Mutations in a nanobody designed against a DUF465 domain-containing protein

The target was a DUF465 domain-containing protein from Robiginitomaculaceae.

Target sequence: MSDDHSSDLPNVANDEAAEPSREELEALLEKLRLEHRRVDLEIDALIETGVSDVLKIRRMKKIKLSMKDQIVYLENQLTPDIIA

Starting nanobody, numbered sequentially: QVQLVESGGGLVQAGGSLRLSCAASGSTRLIGVMGWYRQAPGKQRELVAAITRGGSTNYADSVKGRFTISRGNAKNTVYLQMNSLSVEDTAVYYCAASPGSDQAIRLSEVIPFYWGQGTQVTVSS

The two are predicted to dock like this:
Amino acid sequence: MSDDHSSDLPNVANDEAAEPSREELEALLEKLRLEHRRVDLEIDALIETGVSDVLKIRRMKKIKLSMKDQIVYLENQLTPDIIA
Amino acid sequence: QVQLVESGGGLVQAGGSLRLSCAASGSTRLIGVMGWYRQAPGKQRELVAAITRGGSTNYADSVKGRFTISRGNAKNTVYLQMNSLSVEDTAVYYCAASPGSDQAIRLSEVIPFYWGQGTQVTVSS
């Protein structure tokens, strides 16, 4: 059995430093979703105010797409209801 | 939780070189991209260089050919080799990281989620 003798939180296994907890994944995903909404609102505000920097708006839309990819990636890291 | 720790900043004469290091610790498997941003006085923070876990790189036009980003053997450390420095490179340099797949190709469009405290680079004439 060799592993989690508990009292020492040191090198339990080869993956301990690399693997996030489910709580960490969920917190990061929530942060990404909030940032995605914030960017979306900023794009809307730039369009509504008539600021005609088309290149800036286009760049922000690409950032929004990249955030969607990150969200999907994190959702795929979460294993649905496997704790049982 | 990911922590980023920078080192290697300082004072250097124009034409000189510095190498910055950034070590990531904690839940690092989620990190898909790491990189460097800088902020000069009175300017917005800007991307300098980024590298994916898979090794793809992106550089700001202003540093191409002078700066090189690389990963260390542990894969959770990145370096920025800065050559031919000029006064215009004076700034606080921040290590940054973001979650994503190893094969992410949208380096310039990824928003960093983890930031270091920053390290000052000052280039004197």

All structures, and every effect of a mutation on binding, were computed rather than measured.

(1) The first candidate carried L30T/S98H. In the starting nanobody, the initial template, Leu30 of CDR1 lay against target Pro20 and Leu25, while Ser98 of CDR3 hydrogen-bonded to target Gln70. Computed binding went down sharply. The candidate could not be placed reliably on the target; lost hydrophobic surface at position 30 or crowding at 98 may have been responsible.

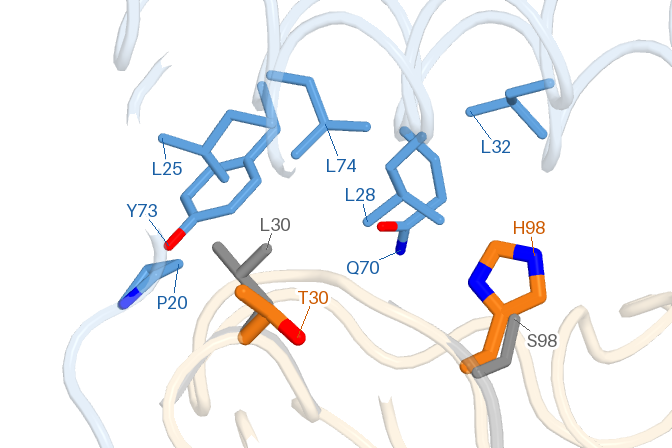
L30T/S98H near target Pro20, Leu25 and Gln70, with old side chains in gray, new ones in orange and target residues in blue. Only one of the repeated predictions is pictured each time, with dashes for its possible hydrogen bonds; a bond that most other predictions lack is treated as absent in the text.

(2) G100Y/Y114L altered two CDR3 residues, Gly100 and Tyr114, which only grazed target Tyr73 and Leu28, respectively. This candidate scored below the template. No dependable model of the complex emerged, so contacts could not explain the decline.

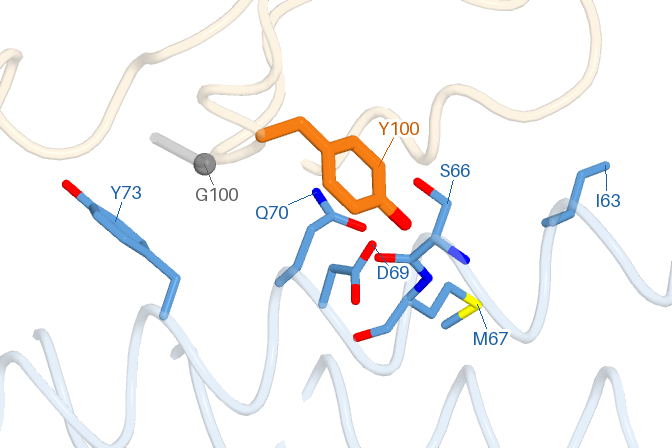
G100Y laid onto the template's pose, near target Gln70 and Tyr73.

(3) L30I substituted an isomer for the leucine resting on target Pro20 and Leu25. The result was a better predicted binder and became the template. Ile30 kept Pro20 and exchanged Leu25 for target Tyr73, suggesting that branching nearer the backbone suited the hydrophobic patch where the target's loop met its helices.

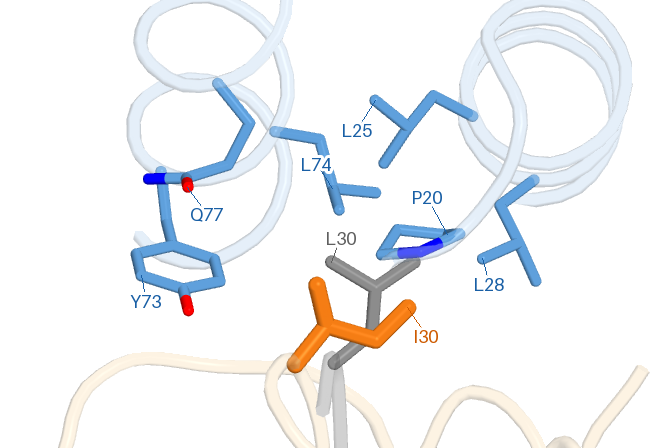
L30I among target Pro20, Leu25 and Tyr73.

(4) P99L replaced a CDR3 proline that touched target Leu74 and hydrogen-bonded through its backbone to target Gln70. The mutation was expected to hurt binding. Leu99 preserved both interactions, and binder Ile111 gained backbone hydrogen bonds, but binder Ser98 and Ser101 lost target Gln70 and Tyr73, respectively. Leucine's shape may have fitted poorly, although the contacts gave no clear cause.

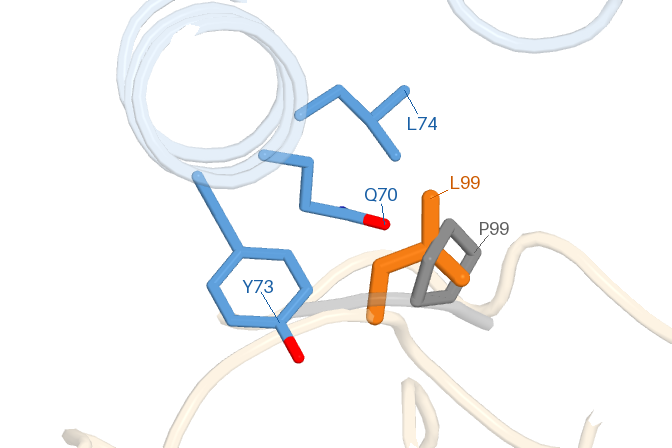
P99L beside target Gln70, Tyr73 and Leu74.

(5) P99I/I111L changed the same proline together with CDR3 Ile111, which lay against target Glu35 and Met67. Computed binding went down. Ile99 reached target Leu28, Gln70, Tyr73 and Leu74, whereas Leu111 made only glancing contacts. Looser packing at 111 may have outweighed the broader contact at 99, though neither mutation was tested alone.

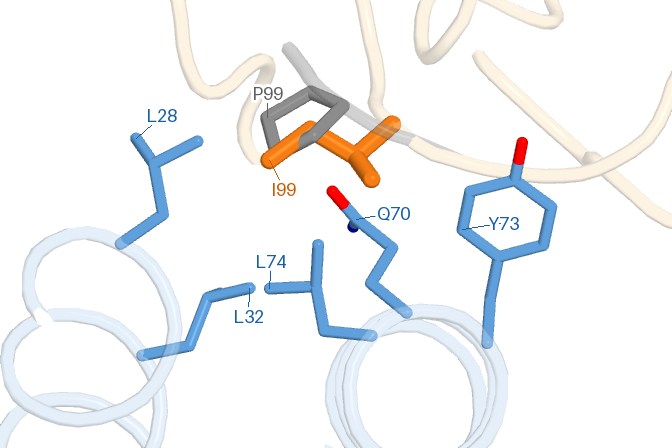
P99I among target Leu28, Gln70, Tyr73 and Leu74.

(6) T28F/P99M replaced CDR1 Thr28, which brushed target Ala18, and again the proline beside target Gln70 and Leu74. The candidate scored about level with the template, which was retained. Phe28 packed against Ala18 and bonded to it backbone to backbone, while Met99 behaved much as leucine had. Gains in one loop may have offset losses in the other.

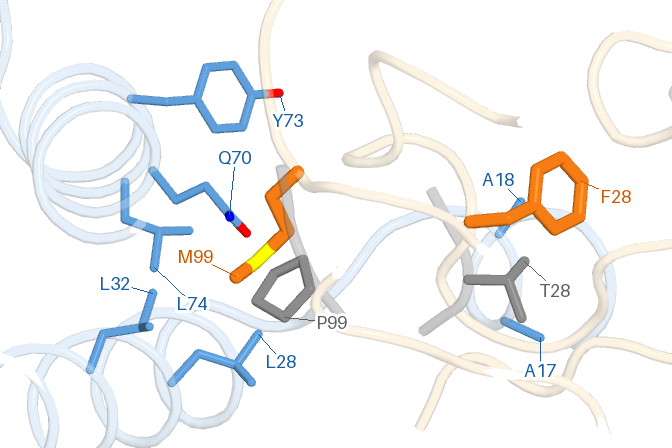
T28F/P99M with target Ala18, Gln70 and Leu74.

(7) V33I/F113Q involved CDR1 Val33, which had no persistent target contact, and CDR3 Phe113, which rested on target Leu28, Lys31 and Leu32. Computed binding went up, and both mutations entered the template. Gln113 still touched the leucines and now hydrogen-bonded to Lys31, although CDR3 lost hydrogen bonds to target Ser66 and Gln70. An amide plausibly suited this partly polar surface, but Ile33, still away from the target, could have contributed indirectly.

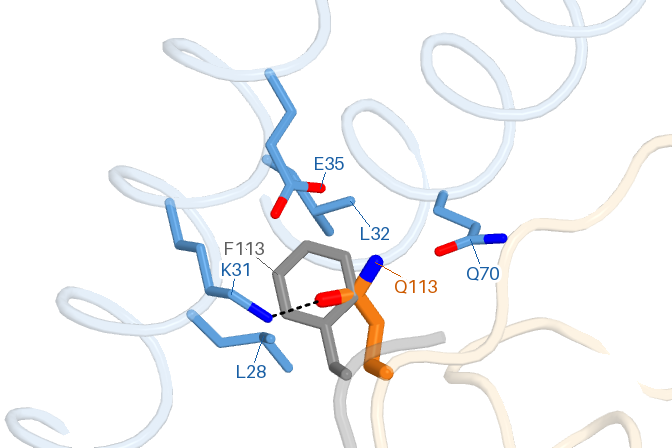
F113Q beside target Leu28, Lys31 and Leu32.

(8) Next came I30Y/R106D. Binder Ile30 now contacted target Pro20, Leu25 and Tyr73, and CDR3 Arg106 lay along target Leu65 and formed a salt bridge with Asp69. The candidate was a far poorer predicted binder. Tyr30 kept the old contacts and added target Gln77, but Asp106 disengaged. Reversing the charge opposite Asp69 was the likelier cause, although tyrosine's bulk could not be excluded.

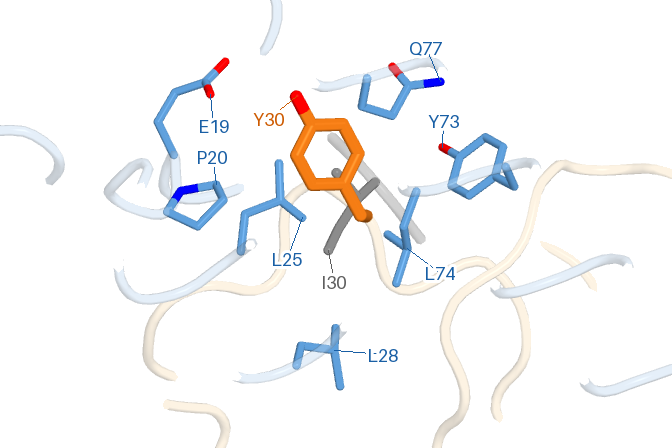
I30Y among target Pro20, Leu25, Tyr73 and Gln77.

(9) G26L/S98R enlarged CDR1 Gly26, which skimmed target Glu16 and Ala18, and binder Ser98, by now only lightly touching target Gln70. It scored far below the template. With no trustworthy pose the cause remained uncertain, but both candidates that enlarged Ser98 had fared badly, hinting at limited room there.

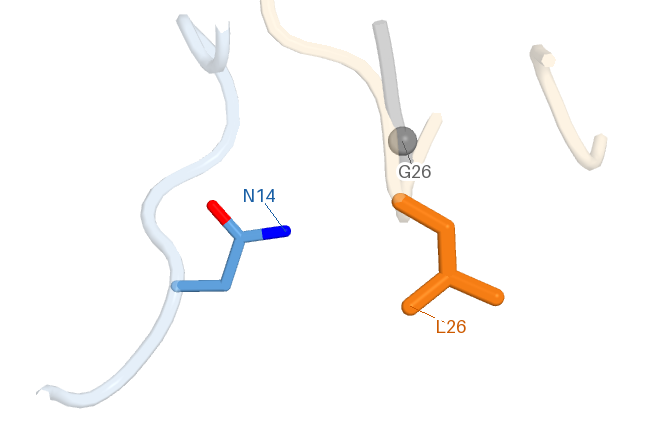
G26L laid onto the template's pose, near target Asn14.

(10) S108E placed an acid at a CDR3 position in marginal contact with target Arg59. Computed binding was essentially unchanged, and the mutation was not kept. Glu108 stayed just as peripheral and formed no salt bridge, which probably explained why the complementary charge added nothing.

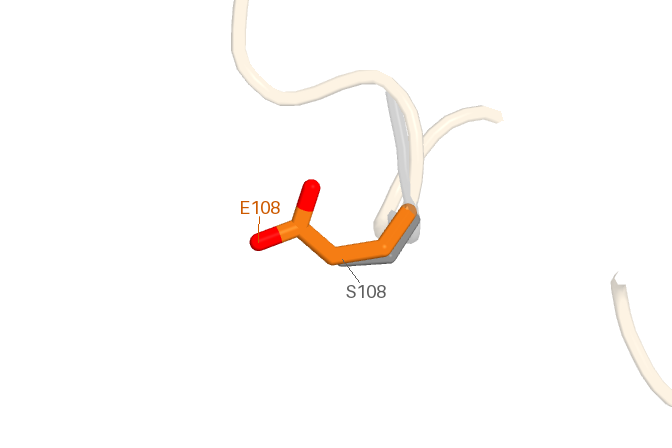
S108E, with no target residue close enough to be drawn.

(11) S101N exchanged the CDR3 serine lying against target Tyr73 for a somewhat larger polar residue. It was expected neither to help nor to hurt, and serine was retained. Asn101 met the same ring, so either side chain apparently sufficed.

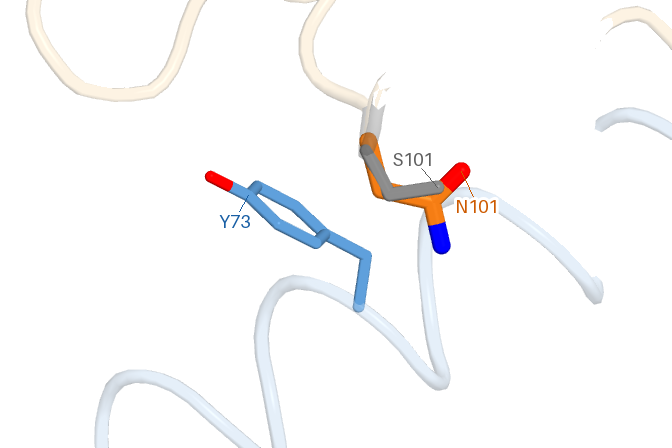
S101N beside target Tyr73.

(12) P99H/S101F introduced aromatic rings at binder Pro99, then nestled among target Leu28, Gln70, Tyr73 and Leu74, and at binder Ser101, beside Tyr73. Computed binding went down steeply. No reliable placement was found. A polar ring may have been ill suited to the largely hydrophobic site around 99, or the rings may have crowded Tyr73.

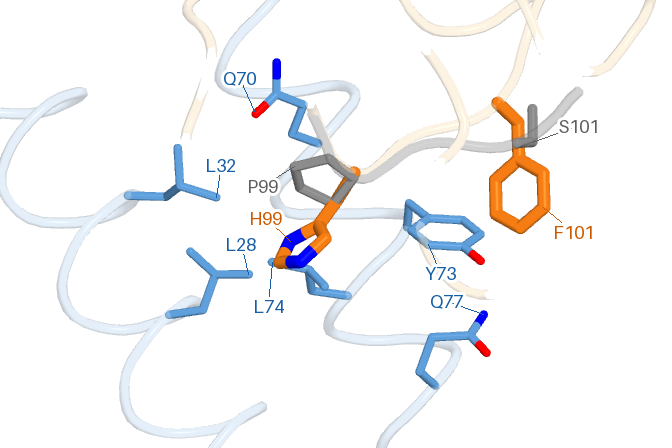
P99H/S101F laid onto the template's pose, near target Leu28, Gln70, Tyr73 and Leu74.

(13) S27M/G100F replaced CDR1 Ser27, which touched target Pro20 and hydrogen-bonded to Glu24, and binder Gly100, at the edge of target Tyr73. The pair was expected to hurt binding considerably. Met27 reached target Leu28 but forfeited the hydrogen bond, and Phe100 met target Gln70. Binder Ile30 lost Pro20 and Leu25, and binder Pro99 lost Leu74, suggesting that the added bulk displaced existing hydrophobic contacts.

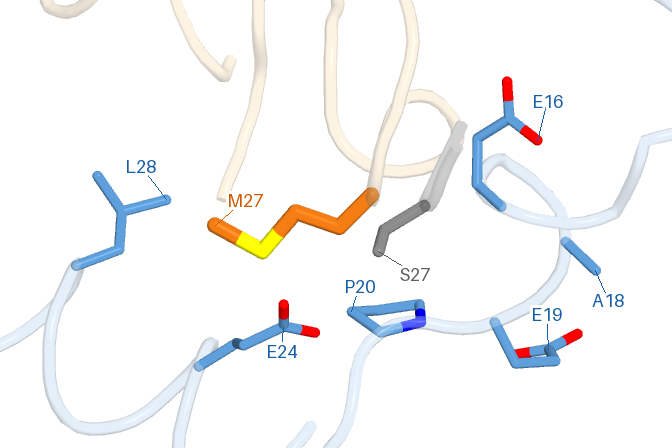
S27M near target Pro20, Glu24 and Leu28.

(14) D102G/R106P removed CDR3 Asp102, which had no lasting target contact, and the arginine engaging target Leu65 and Asp69. A much poorer predicted binder resulted. Pro106 left the interface, and although binder Ser101 and Gly102 made backbone hydrogen bonds to Asp69, packing around binder Ile30 and Pro99 was rearranged. As in candidate 8, the lost salt bridge was a plausible cause, here perhaps compounded by a reshaped loop.

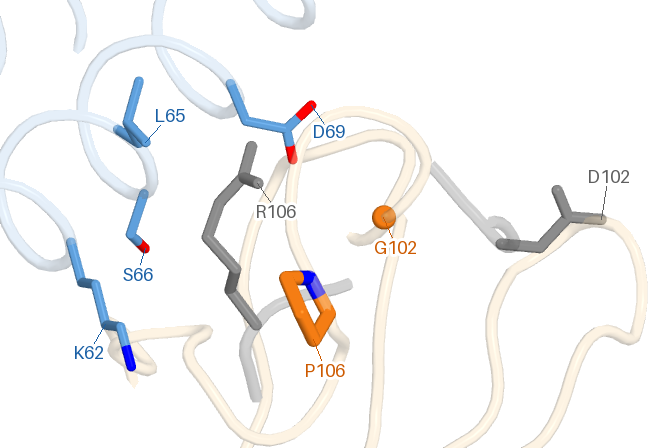
D102G/R106P near target Leu65, Ser66 and Asp69.

(15) Y114L was then tested alone, replacing the tyrosine that grazed target Leu28. It scored below the template. Leu114 made no consistent contact, and neighboring Gln113 now bonded to target Lys31 through its backbone instead of its side chain. The tyrosine may therefore have helped position this end of CDR3.

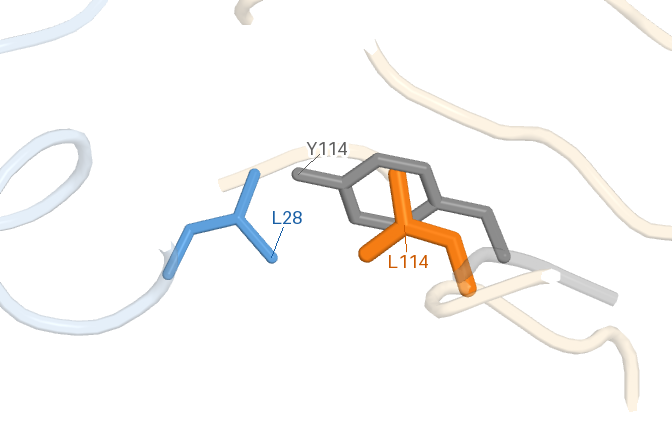
Y114L near target Leu28.

(16) P99V/I111V put valine in place of both the proline among target Leu28, Gln70, Tyr73 and Leu74 and the isoleucine loosely touching target Ile63, Met67 and Gln70. The candidate scored above the template and replaced it. Val99 kept all but Leu28, Val111 packed against Met67, and both made backbone hydrogen bonds to Gln70. The backbone of binder Val110 also bonded to target Ser66, although binder Gln113 lost Lys31 and Leu32. Together, the compact side chains may have let CDR3 settle along the helix.

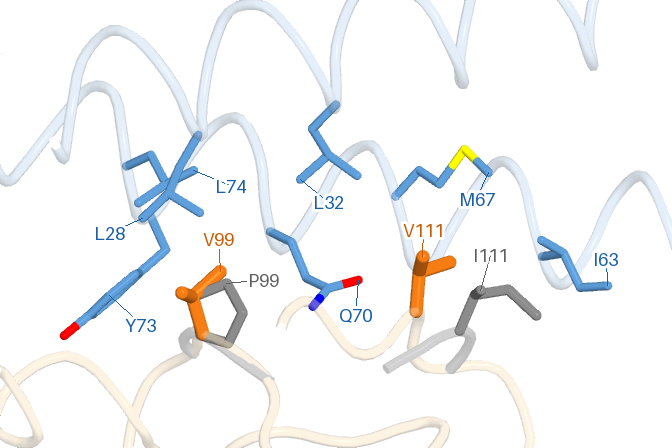
P99V/I111V against target Met67, Gln70, Tyr73 and Leu74.

(17) R29S shortened the CDR1 arginine that formed a salt bridge with target Glu19 and a hydrogen bond to target Gln77. Computed binding held roughly steady, and the template stood. Ser29 touched target Ala17 and Glu19 and hydrogen-bonded to the backbone of Ala18, which probably compensated for the lost interactions.

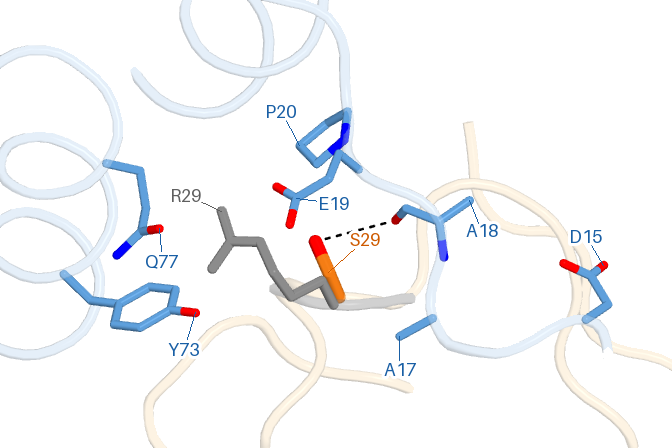
R29S near target Ala17, Ala18, Glu19 and Gln77.

The best design was candidate 16, which carried L30I/V33I/P99V/I111V/F113Q and was a far better predicted binder than the starting nanobody.

Final sequence: QVQLVESGGGLVQAGGSLRLSCAASGSTRIIGIMGWYRQAPGKQRELVAAITRGGSTNYADSVKGRFTISRGNAKNTVYLQMNSLSVEDTAVYYCAASVGSDQAIRLSEVVPQYWGQGTQVTVSS

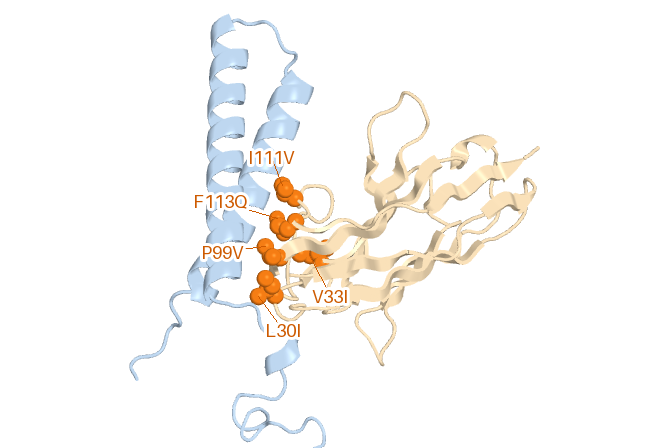
The final complex, with the target in pale blue, the binder in pale orange and side chains that differ from the start as orange spheres.

Overall, the predictions favored compact, beta-branched hydrophobic side chains on the binder: isoleucine at 30, against target Pro20, Leu25 and Tyr73, and valines at 99 and 111, tested only together, against target Met67, Gln70, Tyr73 and Leu74. Around these they favored polar partners, with Arg106 opposite target Asp69, Ser27 bonded to target Glu24, and the CDR3 backbone within reach of target Ser66 and Gln70. Binder Glu109, never varied, paired with target Arg59. Beside target Leu28, the preferred residues were tyrosine at 114 and glutamine at 113, the latter introduced with V33I. Binder positions 29, 101 and 108 tolerated the polar replacements tried. The predictions disfavored leucine at 99 or 114 and, on the evidence of paired mutations only, the loss of Arg106, threonine at 30, and bulky residues at 98 or 100.